Researcher: The target is a DUF2513 domain-containing protein: MELNYDCIRDVLLEIEKVTTFDKSFTLYNNLENLQQYTTEELKYHLRQCDLAGFLYKYQSFMDGNISVLDLSFHGHEFLHSIRTDKVWFKTKDICKELGIKTLNGILQISSQIISQIISDKLGIR

The starting binder is a nanobody: QVQLQESGGGLVQAGGSLRLSCAASGSTSFAIRMDWDRQAPGKQRELVATINILGTTNYADSVKGRFTISRDNAKNTVYLQMNSLKPEDTAVYYCNAKYVTRDLGKEQYWGQGTQVTVSS

The predicted pose of the binder on its target:
Amino acid sequence: MELNYDCIRDVLLEIEKVTTFDKSFTLYNNLENLQQYTTEELKYHLRQCDLAGFLYKYQSFMDGNISVLDLSFHGHEFLHSIRTDKVWFKTKDICKELGIKTLNGILQISSQIISQIISDKLGIR
Amino acid sequence: QVQLQESGGGLVQAGGSLRLSCAASGSTSFAIRMDWDRQAPGKQRELVATINILGTTNYADSVKGRFTISRDNAKNTVYLQMNSLKPEDTAVYYCNAKYVTRDLGKEQYWGQGTQVTVSS
Repeated sequence: MELNYDCIRDVLLEIEKVTTFDKSFTLYNNLENLQQYTTEELKYHLRQCDLAGFLYKYQSFMDGNISVLDLSFHGHEFLHSIRTDKVWFKTKDICKELGIKTLNGILQISSQIISQIISDKLGIR
Repeated sequence: QVQLQESGGGLVQAGGSLRLSCAASGSTSFAIRMDWDRQAPGKQRELVATINILGTTNYADSVKGRFTISRDNAKNTVYLQMNSLKPEDTAVYYCNAKYVTRDLGKEQYWGQGTQVTVSS
């Protein structure tokens, strides 16, 4: 299945929203807020996020449900870099142009955009 | 690979206006930063104006209020509108663009320059 950039961001946002110290994310309990995606598409993208090291305590079950205890440290950093729509839209455009289809590649693009914005605010050339 | 071509330079009297263009060809429409620099004879190249991928602009103090940088993403072109020109604005003006590469590094590209001459 081809990577859907928006599915990645939407899944990570939902995990961040519902997880607390005492509460985990489960796929079947959170389908309502991710209705634009099929269950199969959500499972695929959850697996991809786990493989990239963005999820903490990812588990898949025999009934097809998935649980995630929290975002990992790297998952929080990645989500922070793509949180704003302005940065996200430009990140996606560059990734499409360059043919970048990996989560770590997406992170490097968003990080370079953010770094340039900071440098411009500080007057650094 | 990206190629930048400046145009719009020329001879103008003090107080006049010019509009420089820098057209990008050969690659991506999404430079993370584009600059106008200038170099007068016997002087070092200096930054004049910058625009980043989000549209944020910055200007050298010597040109604030007189020069405006803008960008047309559909044409892959950046502009420098130069008003109230002074003899000290006489220089070769260069376009510069920073791009993210396929190997996730950064590369800069420079145009060949366009001459602006402001007579008193």

Where do they meet?

Modeller: Numbering sequentially along each chain, rather than by an antibody scheme, the site is a mostly helical surface from target Lys86 to Arg125. Hydrophobic Ile94, Leu98, Ile109, Ile113 and Ile117 lie among polar Glu97, Gln112, Gln116 and Asp120. All three binder CDR loops reach it, along with some framework. Every structure and every gain, loss or tie here is computed, not measured.

Researcher: Binder Leu54, in CDR2, rests against target Lys86 and Ile117. Does the Leu54Asn mutant outperform the starting design?

Modeller: No, it is predicted to underperform. No reliable pose emerges, but a polar amide probably suits those greasy contacts less well than leucine.

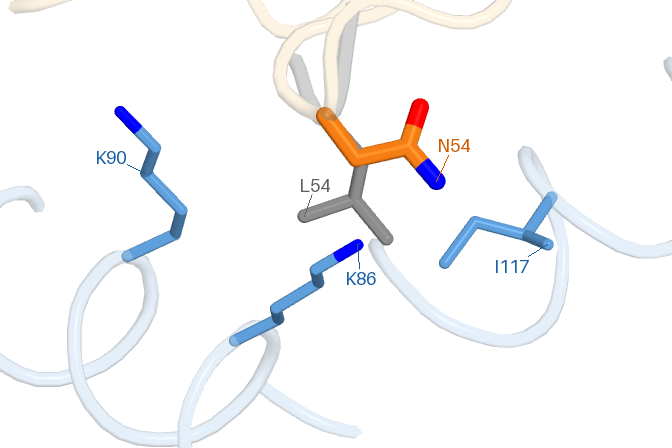
Leu54Asn laid onto the earlier pose, with the old side chain gray, the new one orange, and target Lys86, Lys90 and Ile117 blue. The close-ups each come from a single predicted structure, whose polar contacts are dashed; some don't hold up in repeat predictions, and the text doesn't count them.

Researcher: CDR1's Phe30 touches target Asp93 and Ile94, while CDR3's Arg102 hydrogen-bonds to the backbone of target Leu98. Are Phe30Val and Arg102Val together likely to hurt the interaction?

Modeller: Yes, the prediction is that they hurt it. The binder's placement is uncertain. Valine's side chain cannot make arginine's hydrogen bond, but either mutation could be responsible.

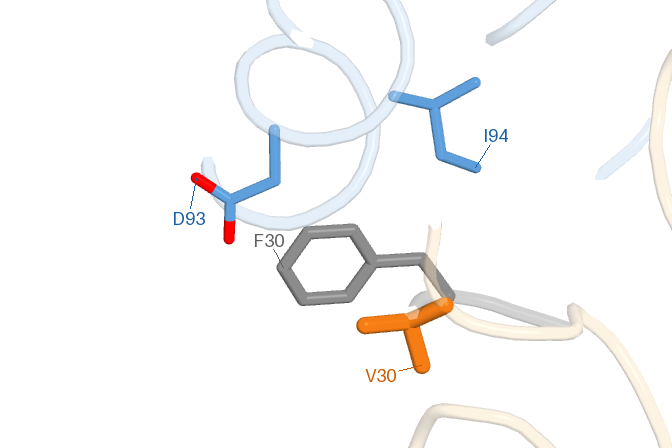
Phe30Val laid onto the earlier pose, beside target Asp93 and Ile94.

Researcher: Is Phe30Ser alone, removing that ring from target Asp93 and Ile94, likely to strengthen binding?

Modeller: Yes, by a large predicted margin, making this the best design so far. Ser30 hydrogen-bonds to target Glu97 through both backbone and side chain. Binder Ser29 gains contact with target Leu98, though binder Lys106 leaves target Gln112. A small hydroxyl probably lets the loop settle against the carboxylate.

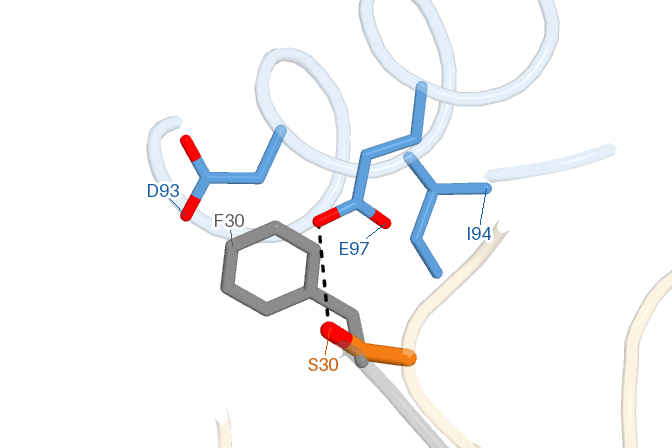
Phe30Ser with target Asp93, Ile94 and Glu97.

Researcher: CDR2's Asn52 hydrogen-bonds to target Asp120. With Asn52Ser added, would you call the binder stronger or weaker?

Modeller: Weaker, as modelled. Ser52 only grazes target Ile117 and Asp120, and binder Ser30 loses its side-chain bond to target Glu97. The lost hydrogen bonds seem to outweigh extra packing by binder Leu54 and Thr56.

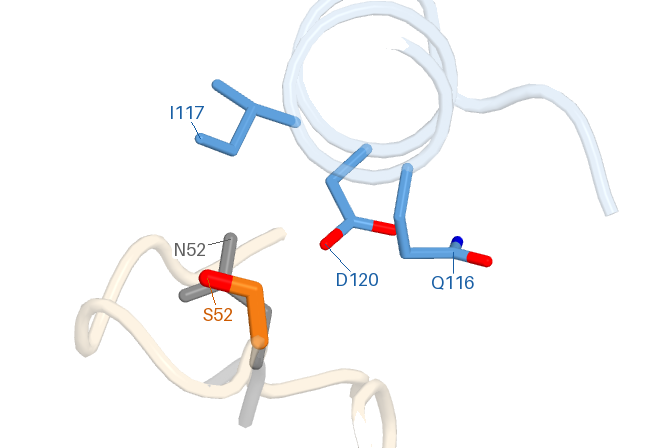
Asn52Ser with target Gln116, Ile117 and Asp120.

Researcher: In CDR1, Ser30 holds target Glu97 and Ile32 touches target Gln116. Does Ser30Arg with Ile32Phe outperform the best design so far?

Modeller: No, it is predicted to underperform badly, with no dependable pose. Two larger side chains may crowd the loop against the target.

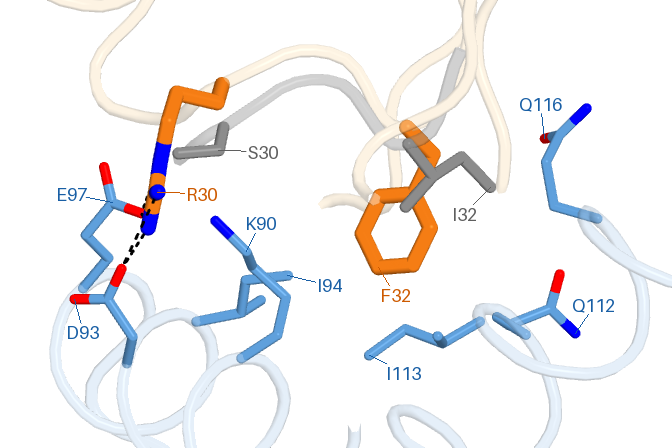
Ser30Arg and Ile32Phe with target residues including Ile94, Glu97, Ile113 and Gln116.

Researcher: CDR1's Arg33 forms a salt bridge with target Asp120, bonds to the backbone of target Ile124, and touches target Gln116 and Arg125. Binder Asn52 also bonds to that aspartate. Is Arg33Ser with Asn52Ser likely to hurt?

Modeller: No, the pair is expected to help, and both carry forward. Ser33 hydrogen-bonds to target Asp120, Ser52 lies against target Ile117 and Asp120, and binder Ile32 and Thr50 gain packing. Since Asn52Ser alone is unfavorable, the benefit probably depends on replacing Arg33, perhaps by relieving repulsion from target Arg125.

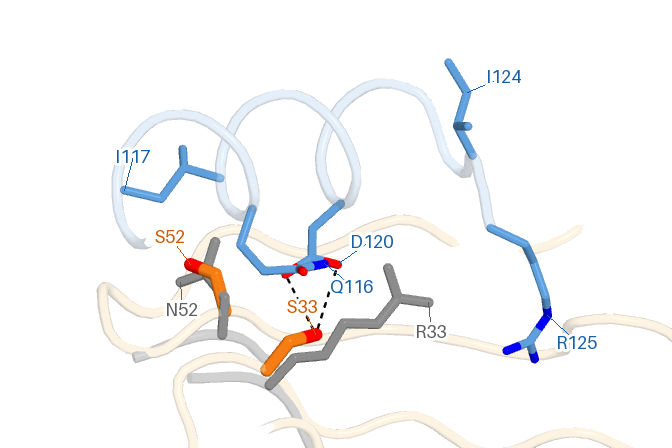
Arg33Ser and Asn52Ser with target Gln116, Ile117, Asp120, Ile124 and Arg125.

Researcher: CDR2's Thr56 touches target Lys121, and binder Arg102 touches and hydrogen-bonds to target Leu98. Is Thr56Trp with Arg102Tyr likely to strengthen binding?

Modeller: No, predicted binding weakens sharply. Without a trustworthy pose, the contacts cannot explain it, though either ring might fit poorly.

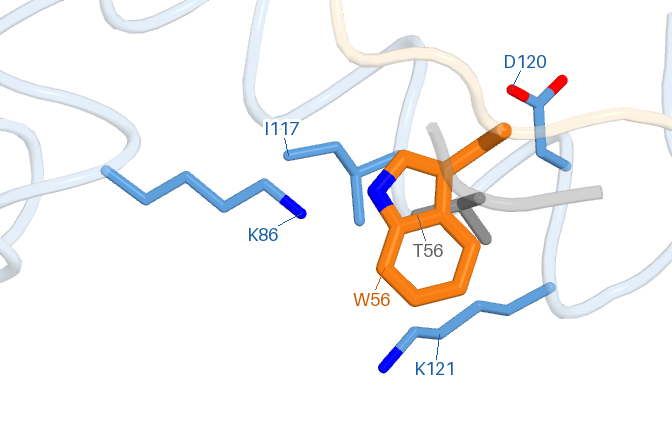
Thr56Trp with target Lys86, Ile117, Asp120 and Lys121.

Researcher: Binder Ser33 touches target Gln116 and bonds to target Asp120, while CDR3's Gly105 just brushes target Gln112. Would Ser33Gly with Gly105Tyr give a stronger or weaker binder?

Modeller: Stronger, by prediction, so this becomes the best design so far. Gly33 scarcely reaches target Gln116, and Tyr105 only skims target Gln112. Elsewhere, binder Ile32, Leu54 and Lys98 gain contact with target Ile113, Val87 and Gln116 respectively, while binder Thr56 and Val100 lose some packing. The interface may settle more snugly, but neither mutation can be credited alone.

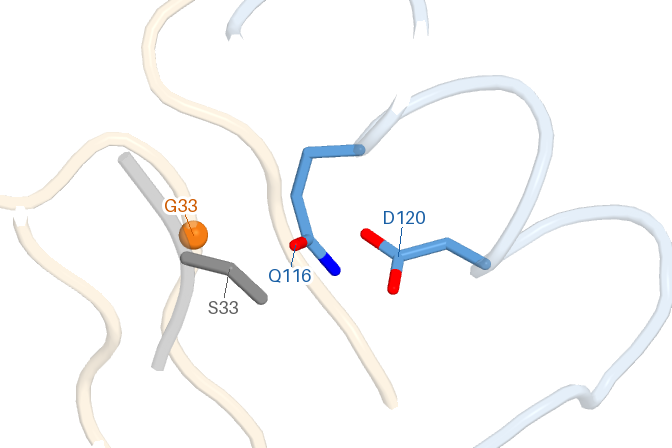
Ser33Gly with target Gln116 and Asp120.

Researcher: In CDR1, Thr28 grazes target Glu97 and Leu98, and Asp35 forms a salt bridge with target Arg125 while near the like-charged target Asp120. Does Thr28Lys with Asp35Trp outperform the best design so far?

Modeller: No, they are predicted to perform alike, so neither mutation stays. Lys28 hardly reaches target Glu97. Trp35 lies against target Arg125, which loses its salt bridges to binder positions 35 and 37. Ring packing and reduced repulsion may offset that loss.

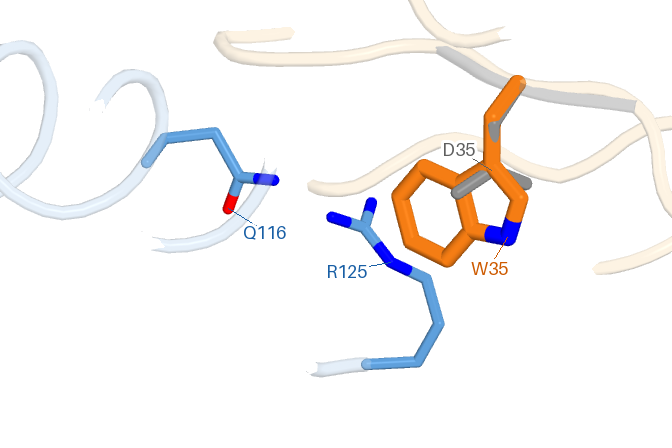
Asp35Trp with target Gln116 and Arg125.

Researcher: Binder Ser52 touches target Ile117, and CDR3's Asn96 brushes target Arg125. Is Ser52Thr with Asn96Lys likely to hurt?

Modeller: Yes, it is expected to. Thr52 adds contact with target Gln116, but Lys96 puts a positive charge near target Arg125, and binder Ile32 leaves target Ile113. Those costs may outweigh a new salt bridge between binder Lys98 and target Asp120.

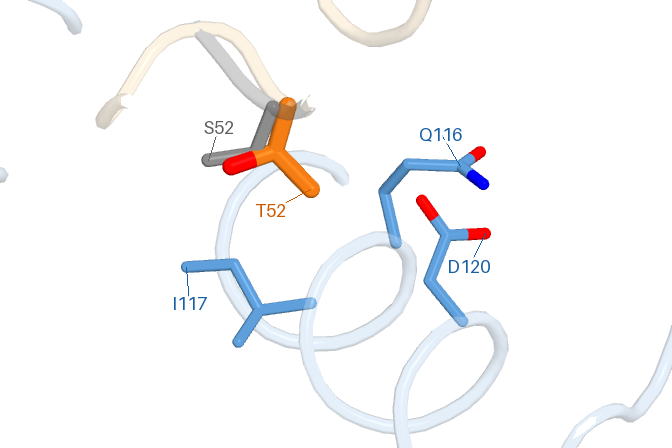
Ser52Thr with target Gln116, Ile117 and Asp120.

Researcher: Binder Gly33 skims target Gln116. CDR3's Leu104 nestles among target Ile100, Gly105, Gln108 and Ile109, its backbone bonding to target Gln112. Is Gly33Leu with Leu104Gln likely to strengthen binding?

Modeller: No, computed binding is far weaker, and the pose is unresolved. Glutamine may suit that largely hydrophobic patch poorly, or leucine at 33 may disturb the fit.

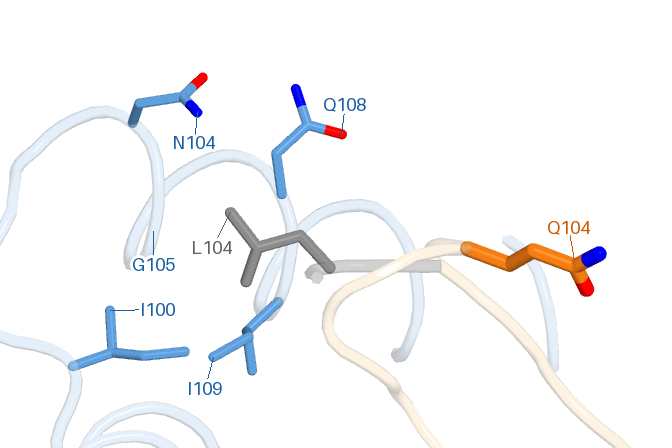
Leu104Gln laid onto the earlier pose, with target Ile100, Asn104, Gly105, Gln108 and Ile109.

Researcher: CDR3's Val100 sits against target Gln112. Would Val100Tyr make a stronger or weaker binder?

Modeller: Much weaker, in the prediction. No convincing pose appears; my inference is that tyrosine is too large for the space valine fills.

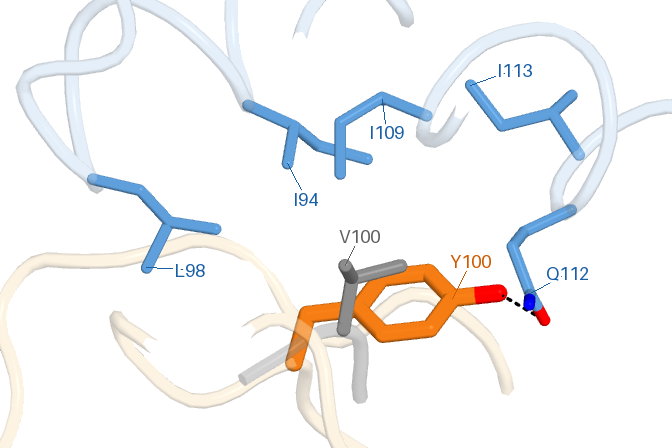
Val100Tyr with target Ile94, Leu98, Ile109, Gln112 and Ile113.

Researcher: Binder Ser30 bonds to target Glu97, and binder Ser52 touches target Ile117. Does the mutant with Ser30Val and Ser52Gln outperform the best design so far?

Modeller: No, it underperforms by a wide computed margin. Val30 keeps only the backbone bond to target Glu97. Gln52 meets target Gln116 and hydrogen-bonds to target Asp120, while binder Ile32 loses target Ile113. The missing hydroxyl, the longer side chain at 52, or both could be responsible.

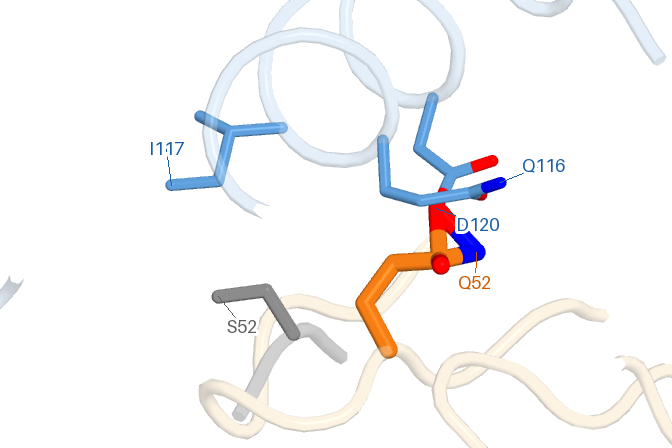
Ser52Gln with target Gln116, Ile117 and Asp120.

Researcher: Binder Ile32 fits against target Gln112, Ile113 and Gln116. Is Ile32Phe alone likely to hurt?

Modeller: Yes, the predicted damage is large. Phe32 reaches target Ile94 and Ile109 but leaves Gln116. Hydrogen bonds vanish between binder Leu104 and target Gln112, and between binder Lys106 and target Gln116. The ring probably gains its hydrophobic contacts by displacing CDR3.

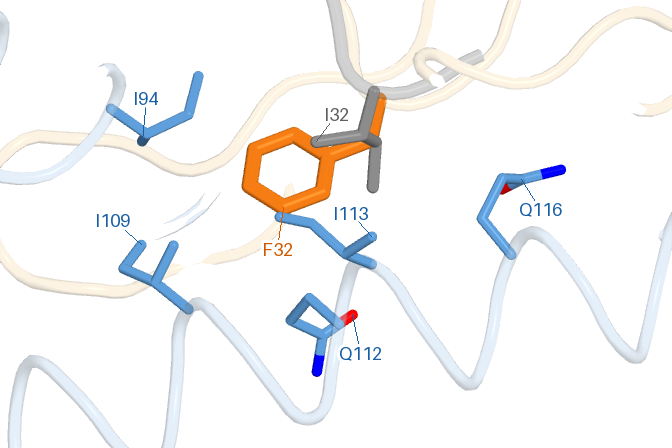
Ile32Phe with target Ile94, Ile109, Gln112, Ile113 and Gln116.

Researcher: Binder Ser30 holds target Glu97, and CDR2's Ile53 touches target Lys90, Ile94 and Ile113. Is Ser30Thr with Ile53Val likely to strengthen binding?

Modeller: No, the prediction is neutral, and neither is kept. Thr30 preserves the hydrogen bonding to target Glu97, consistent with a hydroxyl mattering there. The shorter Val53 loses target Ile94, apparently at little net cost.

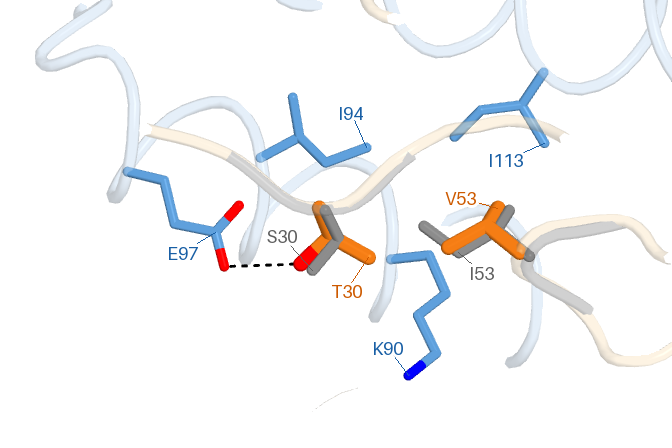
Ser30Thr and Ile53Val with target Lys90, Ile94, Glu97 and Ile113.

Researcher: Binder Asp35 pairs with target Arg125, and binder Ile53 touches target Lys90, Ile94 and Ile113. Would Asp35Gly with Ile53Val be stronger or weaker?

Modeller: Weaker, as computed. Gly35 makes no lasting contact and Val53 again loses target Ile94, although binder Thr50 and Ser52 gain hydrogen bonds to target Asp120. Since Ile53Val is tolerated alongside Ser30Thr, I suspect the glycine, which, unlike aspartate or tryptophan, offers target Arg125 nothing. No mutant isolates it, however.

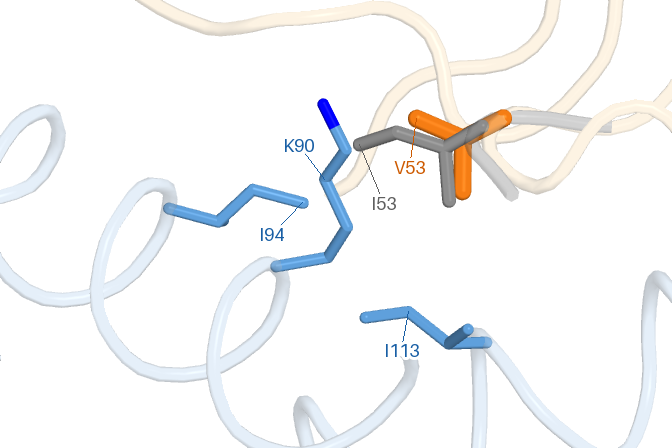
Ile53Val with target Lys90, Ile94 and Ile113.

Researcher: Which design is best overall?

Modeller: The one carrying Phe30Ser, Arg33Gly, Asn52Ser and Gly105Tyr relative to the start: QVQLQESGGGLVQAGGSLRLSCAASGSTSSAIGMDWDRQAPGKQRELVATISILGTTNYADSVKGRFTISRDNAKNTVYLQMNSLKPEDTAVYYCNAKYVTRDLYKEQYWGQGTQVTVSS

It is predicted to bind far better than the starting nanobody, with moderate confidence in the modelled interface.

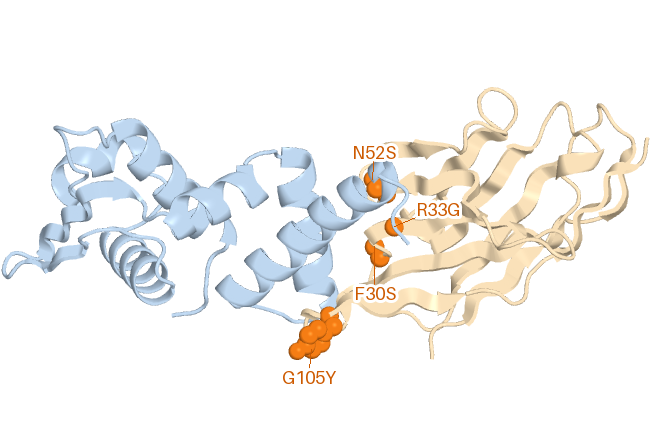
The final complex, with the target pale blue, the binder pale orange, and side chains that differ from the start as orange spheres.

Researcher: What does this target want from a binder?

Modeller: The predictions favor a small hydroxyl side chain at binder position 30, hydrogen-bonding to target Glu97. They favor aliphatic residues along the helices: binder Ile32 and Val100 around target Gln112, binder Ile53 and Leu54 against target Ile113 and Ile117 respectively, and binder Leu104 by target Ile100 and Ile109.

Small residues at binder position 33 do well in the combinations tried, and serine at 52 is favored only in their company. The contribution of binder Tyr105 remains unclear. Target Arg125 seems to want a partner, either binder Asp35 and Asp37 or an aromatic ring at 35.

The clearest things to avoid are aromatic bulk at binder positions 32 and 100 and a polar replacement such as asparagine at 54. More tentatively, since the evidence comes from paired mutations, the predictions favor keeping binder Arg102 and Leu104 and adding no positive charge near target Arg125.